Researcher: How can a small protein cover a greasy helical surface while satisfying the charged side chains around it? Our target is an HNH endonuclease from Actinomycetota.

Its sequence is: MEAPNQVICECCELSVPERLASADRNAHGLVRGWICRQCNEHRGDPLKTARDHEYEVRVRWGETADELNNALDRADDYREKMLAAFRSRDNVLRQFEKLSRYHRETGHGCVCGKRRCEVLSIVDADWINDHLRRLHEREAM

The starting minibinder is: MTFKELLEILLERAKKGSGPLAKELEKSVKEMIKEVPDDFEVTDEEAKIFALEMILKSIKNLN

Here is the predicted structure of the unmutated complex.
């Protein structure tokens, strides 16, 4: 009754007799698998379309995982930049102290000689601590 | 605070400043804001030191 030589159709994944299937060959004639007569004769086979969709989803999932890993690596790079800045904090503070000697407000402008010093426009107060204080006050409300 | 919040504070300060230094700082911060994670937490001391370093680098980049 049932044929002893069964193959699995690569398109629909059903077991069919070999005599009712065709070898699926690449451009060089090498057999890649079997396609049943029904799938071979149908265009737009729903099962083949579903299998192709599943493969595409798995590939996209792998690409999304790679994108996530790359984003995590970039986040680690920025963390290292922040930690490197903090590890050199004595040098940063020393350089800033030197800068402050040349850029201080006087009654006639800046010690550097400019009436409207752009350095003072950015660093003439403890603005970062003032901003942090305001942020903490808003969170407490 | 988050690293992104720190960068937003720096951007606000740069926009209130004037001249080429403020523009250089604004450019640097805008580029970083696009890339940083939203959930990277930093301490207040780390934030202060990084902000100072960014300003110092901007001054060096002008000359």
């Amino acid at each position: 009754m049932e044929a002893p030589n069964q193959v699995i159709c690569e398109c629909c994944e059903l077991s069919v007799p070999e005599r009712l299937a065709s070898a699926d060959r690449n451009a060089h004639g090498l057999v890649r698998g079997w396609i049943c007569r029904q799938c071979n004769e149908h265009r737009g086979d729903p099962l083949k379309t579903a299998r192709d969709h599943e493969y595409e989803v798995r590939v996209r999932w792998g690409e999304t995982a790679d994108e996530l890993n790359n984003a995590l690596d970039r986040a680690d790079d920025y963390r290292e930049k922040m930690l490197a800045a903090f590890r050199s904090r004595d040098n940063v503070l020393r350089q800033f102290e030197k800068l402050s000697r040349y850029h201080r407000e006087t009654g006639h402008g800046c010690v550097c000689g400019k009436r409207r010093c752009e350095v003072l426009s950015i660093v003439d107060a403890d603005w970062i601590n003032d901003h942090l204080r305001r942020l903490h006050e808003r969170e407490a409300m | 605070m988050t690293f992104k919040e720190l960068l937003e504070i720096l951007l606000e300060r740069a926009k209130k400043g004037s001249g080429p230094l403020a523009k250089e700082l604004e450019k640097s911060v805008k580029e970083m804001i696009k890339e940083v994670p939203d959930d990277f937490e930093v301490t207040d001391e780390e934030a202060k030191i990084f902000a100072l370093e960014m300003i110092l680098k901007s001054i060096k980049n002008l000359n």

Modeller: All structures and outcomes here are computed, not measured. The binder has 63 residues, so any higher number belongs to the target. Each trial is compared with the parent, the best design so far.

Researcher: What about p.Arg13Phe with p.Asn61Asp? Arg13, in helix 1, hydrogen-bonds to the Ser121 and Ile122 backbone, touches Trp127 and pairs with Asp124. Asn61 has no steady contact.

Modeller: Computed binding goes down, with no reliable pose. Phenylalanine cannot supply arginine's polar bonds, which may contribute.

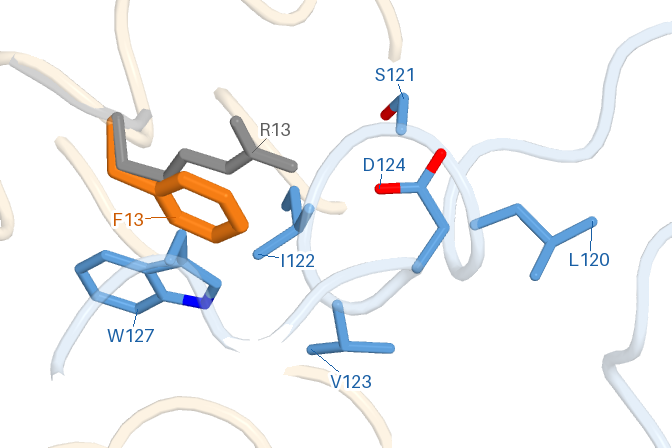
The p.Arg13Phe substitution overlaid on the parent's pose, old side chain gray and new orange, with target residues including Asp124 and Trp127 blue. These views use one predicted model apiece and draw its polar contacts as dashes; the discussion ignores those that don't recur across predictions.

Researcher: And p.Phe40Ile, p.Glu45Lys and p.Ala51Lys? Loop residue Phe40 rests on Arg79 and Met82. In helix 3, Glu45 touches Phe86, while Ala51 has no steady partner.

Modeller: The calculation disfavors them, and placement is uncertain. Losing the ring or adding positive charge near target arginines could be responsible.

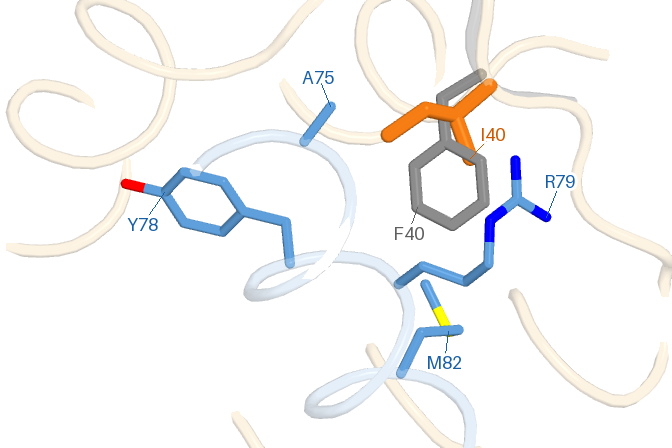
The p.Phe40Ile substitution on the parent's pose, near target Arg79 and Met82.

Researcher: What of p.Glu45Met with p.Leu52Ile, where the old residues touch Phe86 and Phe96 respectively?

Modeller: The pair is predicted to bind worse. No dependable pose emerges, and this trial alone cannot separate their effects.

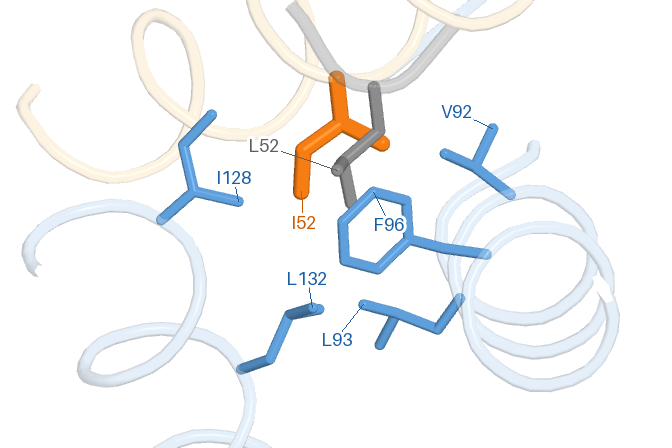
The p.Leu52Ile substitution near target Val92 and Phe96.

Researcher: Suppose p.Arg13Leu replaces the arginine beside Asp124, while p.Ile59Phe changes the contact with Leu99?

Modeller: That is inferior by the score, with the geometry unresolved. Again, a hydrocarbon at position 13 may leave polar target groups unsatisfied, although Phe59 could also matter.

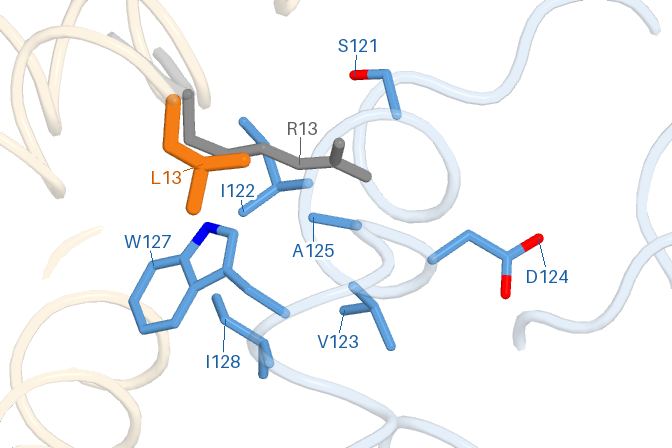
The p.Arg13Leu substitution near target Ile122 and Asp124.

Researcher: And p.Leu21Val alone? Leu21, in helix 2, lies against Glu118, Val119 and Ile122, its backbone hydrogen-bonding to Glu118.

Modeller: Computed binding goes down, without a trustworthy pose. Valine is shorter and less suited to helices, so it may disturb both kinds of contact.

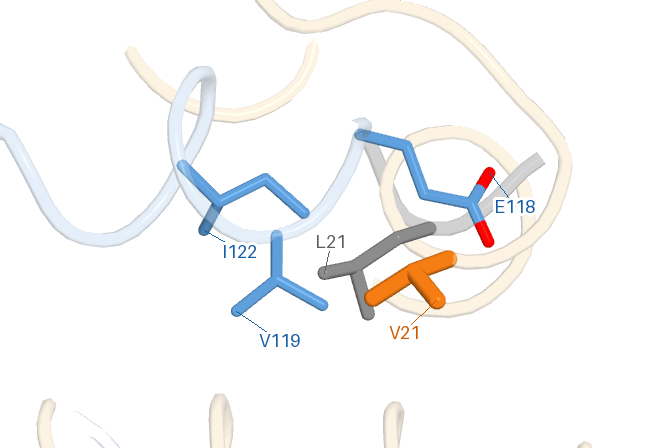
The p.Leu21Val substitution near target Glu118, Val119 and Ile122.

Researcher: How about p.Ile9His, p.Glu35Met and p.Lys60Trp? Ile9 touches Trp127, His131 and Leu135, Glu35 pairs with Arg74, and Lys60 hydrogen-bonds to Gln95.

Modeller: The calculation disfavors the set and cannot place it reliably. Making a greasy contact polar and two polar contacts greasy offers several possible causes.

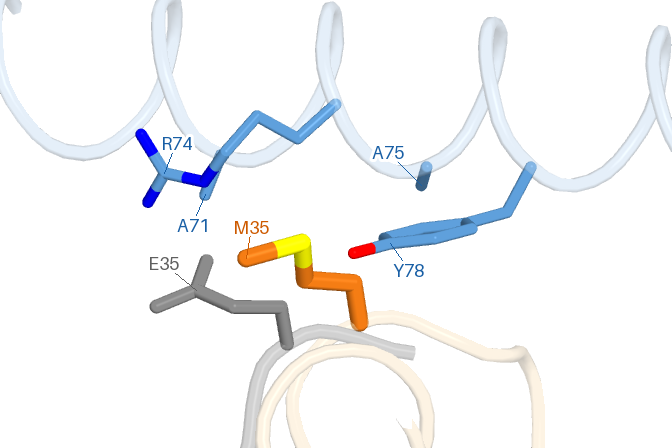
The p.Glu35Met substitution near target Arg74 and Tyr78.

Researcher: What does p.Phe3Ile do to the contact with Tyr78 and Met82?

Modeller: The variant is predicted to bind worse. Its contacts are uncertain, but a flat ring probably fits those aromatic and sulfur-bearing neighbors better.

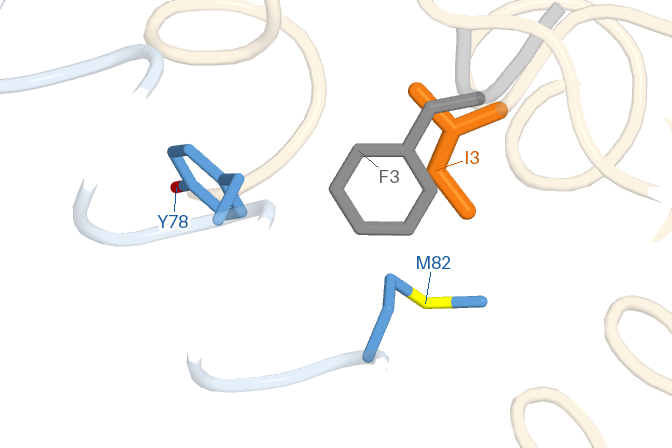
The p.Phe3Ile substitution near target Tyr78 and Met82.

Researcher: And p.Lys48Gln with p.Ile49Glu? Lys48 touches Ile128, while Ile49 sits among Ala85, Phe86, Arg89, Val92 and Leu93.

Modeller: They are inferior by the score, with no settled pose. Burying a carboxylate in that largely nonpolar patch is a likely cost.

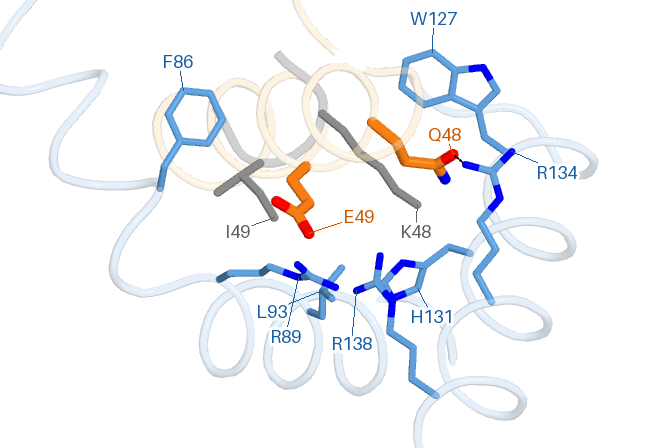
The p.Ile49Glu and p.Lys48Gln substitutions near target Phe86, Arg89 and Trp127.

Researcher: What about p.Leu52Ile alone, at the Phe96 contact?

Modeller: Computed binding goes up, and this becomes the parent. Ile52 touches Val92 as well as Phe96, perhaps fitting more snugly. This implicates p.Glu45Met in the earlier paired trial.

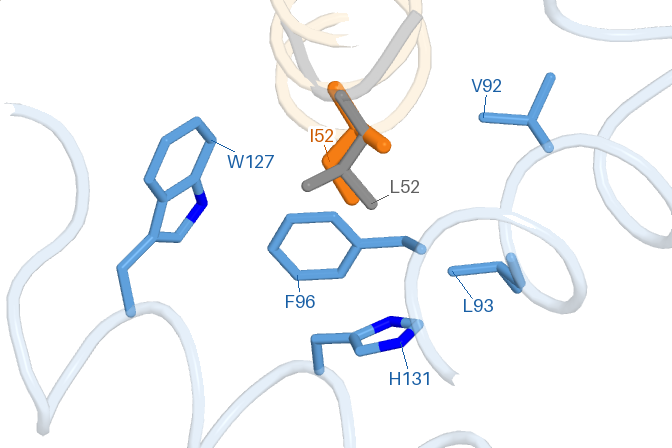
The p.Leu52Ile substitution near target Val92, Leu93 and Phe96.

Researcher: And p.Leu21Gln with p.Glu53Arg? Leu21 meets Glu118, Val119 and Ile122, and Glu53 meets Ala85 and Val92.

Modeller: They are predicted to bind far worse, with no credible placement. Glutamine may suit leucine's greasy patch poorly, and arginine may be repelled by Arg89.

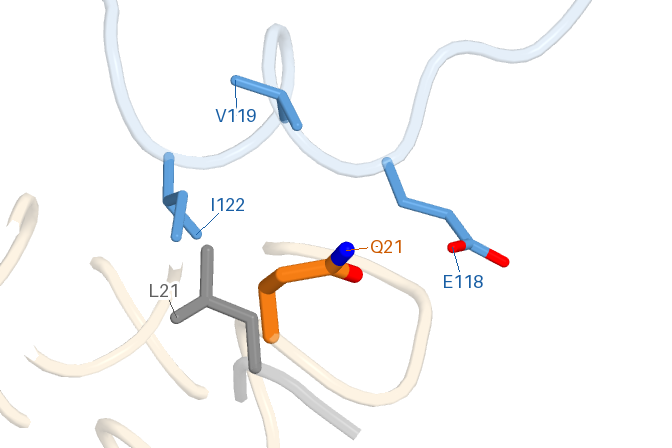
The p.Leu21Gln substitution near target Glu118, Val119 and Ile122.

Researcher: Consider p.Arg13Lys, p.Gly17Asn and p.Glu35Tyr. In this parent, Arg13 bonds to the Ile122 backbone, loop residue Gly17 grazes Ser121, and Glu35 pairs with Arg74 and hydrogen-bonds to Tyr78.

Modeller: The calculation favors them, and all three carry forward. Lys13 bonds to the Ser121 backbone and touches Ile122 and Trp127. Asn17 hydrogen-bonds to Ser121 and touches Ile122, while Tyr35 covers Ala71, Arg74 and Tyr78. Elsewhere, Glu31 now pairs with Arg74, and the Ala22 backbone bonds to Glu118. Added hydrogen bonding and ring packing may both help, but their shares are unknown.

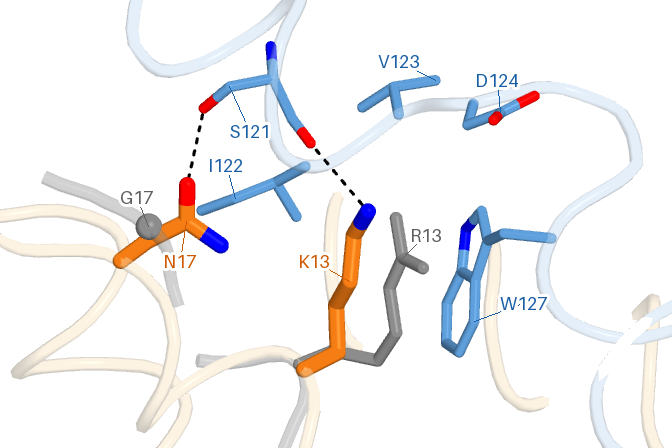
The p.Arg13Lys and p.Gly17Asn substitutions near target Ser121, Ile122 and Trp127.

Researcher: What of p.Glu46Leu, where glutamate lies against Met82 and Phe86?

Modeller: Computed binding goes down. Leucine keeps both neighbors, but Met1 loses Leu132, Ile9 loses His131, and Lys13 loses its Ser121 bond. The local contacts do not explain the result; the binder may shift.

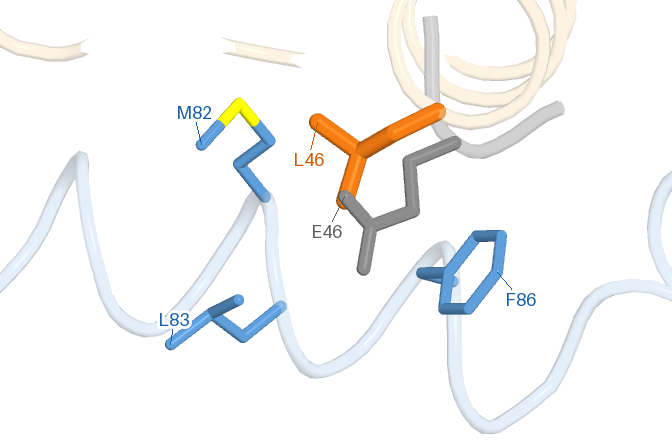
The p.Glu46Leu substitution near target Met82 and Phe86.

Researcher: And p.Gly19Glu, p.Tyr35Asp and p.Lys48Phe? Gly19 brushes Glu118 from a loop, Tyr35 covers Ala71, Arg74 and Tyr78, and Lys48 touches Ile128.

Modeller: They are strongly disfavored by the calculation, leaving the pose uncertain. Repulsion from Glu118 and loss of the tyrosine ring are plausible causes.

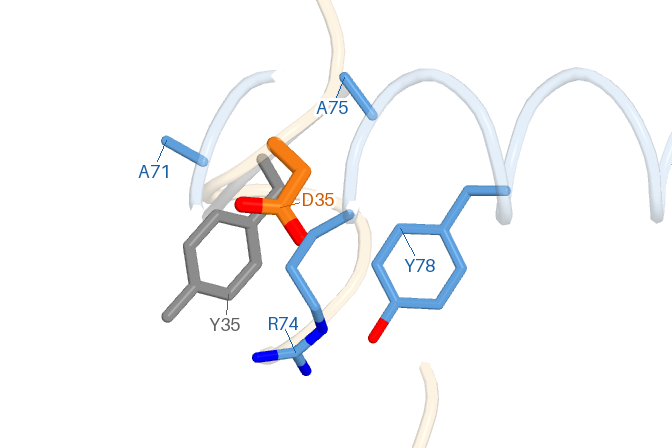
The p.Tyr35Asp substitution on the parent's pose, near target Arg74 and Tyr78.

Researcher: How about p.Ile49Asp with p.Phe50Ile? Ile49 occupies the patch around Phe86 and Val92, and Phe50 rests on Met82.

Modeller: Computed binding goes down sharply, without a reliable pose. An acid at position 49 is again suspect, though the missing ring may contribute.

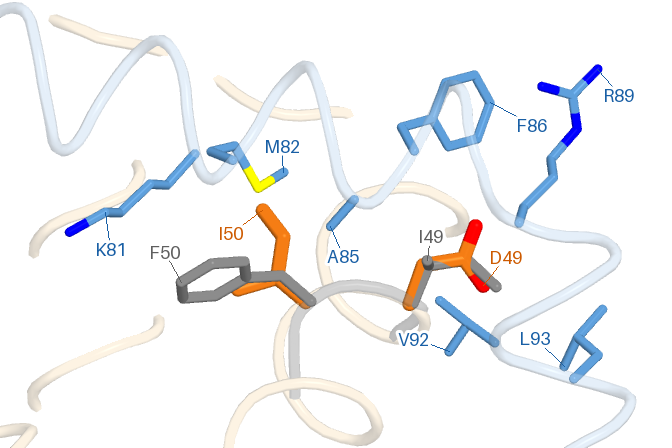
The p.Ile49Asp and p.Phe50Ile substitutions near target Met82, Phe86 and Val92.

Researcher: And p.Leu6Gly, p.Tyr35Glu and p.Ile52Leu? Leu6, in helix 1, only skims Ile128. Tyr35 covers Ala71, Arg74 and Tyr78, and Ile52 meets Val92 and Phe96.

Modeller: The combination is inferior by the score. Gly6 has no steady contact, and Leu52 adds Trp127 and Ile128. Glu35 touches Arg74 and hydrogen-bonds to Tyr78 but misses Ala71, so reduced coverage there may be the cost.

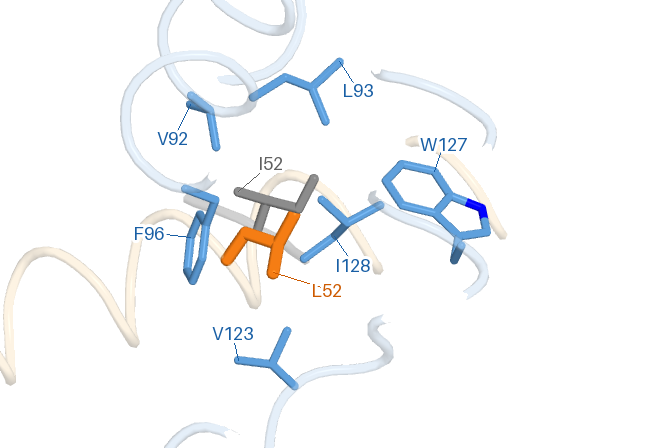
The p.Ile52Leu substitution near target Phe96, Trp127 and Ile128.

Researcher: What about just p.Leu6Gly and p.Ile52Leu, starting from those same contacts?

Modeller: This is predicted to bind better and becomes the parent, which singles out p.Tyr35Glu as the previous trial's liability. Leu52 touches Val92, Phe96 and Ile128, while Gly6 has no steady partner. Leu25 gains Ile122, Tyr35 hydrogen-bonds to Arg74, and Glu45 pairs with Arg89, although Met1 and Ile9 lose contacts. Since isoleucine was favored earlier, removing the Leu6 side chain may let the helices settle differently.

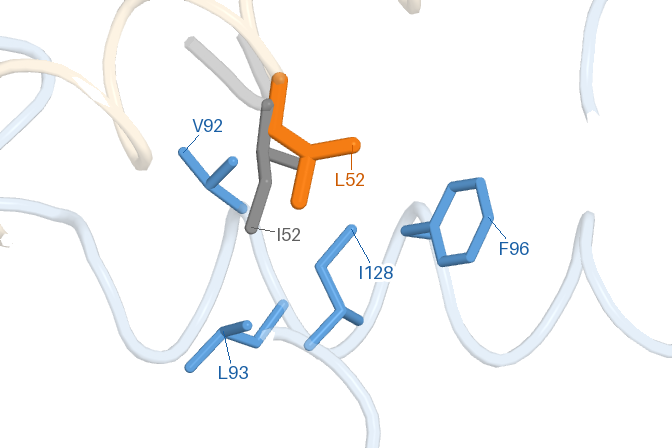
The p.Ile52Leu substitution near target Val92, Phe96 and Ile128.

Researcher: And p.Phe3Trp, p.Gly19Asp and p.Tyr35Trp? Phe3 touches Tyr78 and Met82, the Gly19 backbone now bonds to Glu118, and Tyr35 bonds to Arg74 while covering Ala71 and Tyr78.

Modeller: They are far inferior by the score, with no dependable pose. Larger rings may crowd Tyr78, and Asp19 may repel Glu118.

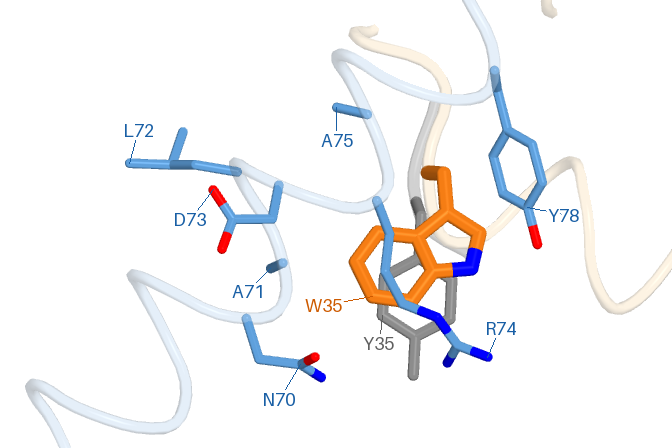
The p.Tyr35Trp substitution on the parent's pose, near target Ala71, Arg74 and Tyr78.

Researcher: Which design is best overall?

Modeller: The one carrying p.Leu6Gly, p.Arg13Lys, p.Gly17Asn and p.Glu35Tyr, with Leu52 restored. It is predicted to bind far better than the start, and its interface is modelled with confidence.

Its sequence is: MTFKEGLEILLEKAKKNSGPLAKELEKSVKEMIKYVPDDFEVTDEEAKIFALEMILKSIKNLN

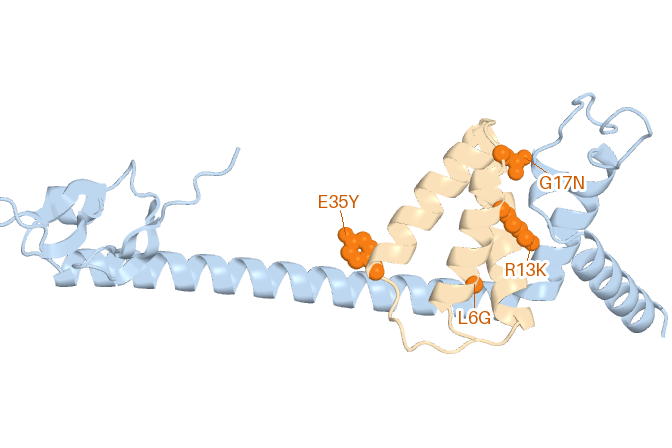
The whole final complex, target pale blue and binder pale orange, with side chains that differ from the start as orange spheres.

Researcher: What does this target want from a binder?

Modeller: The predictions favor a nonpolar center on helix 3, with Ile49 against the Phe86 patch and leucine or isoleucine at position 52, depending on context, against Val92 and Phe96. Binder rings cover the helix bearing Tyr78 and Met82. The evidence is direct for Phe3 over isoleucine and Tyr35 over glutamate, but only suggestive for Phe40 and Phe50.

Around that center, they favor Leu21 beside Val119, hydrogen-bonding side chains at positions 13 and 17 near Ser121, and backbone hydrogen bonds to Glu118. Glu45 and Glu46 are preferred to the greasy replacements tried. Acids at positions 19 and 49, hydrocarbons at 13, and tryptophans at 3 and 35 look worth avoiding, though those warnings rest on combined substitutions.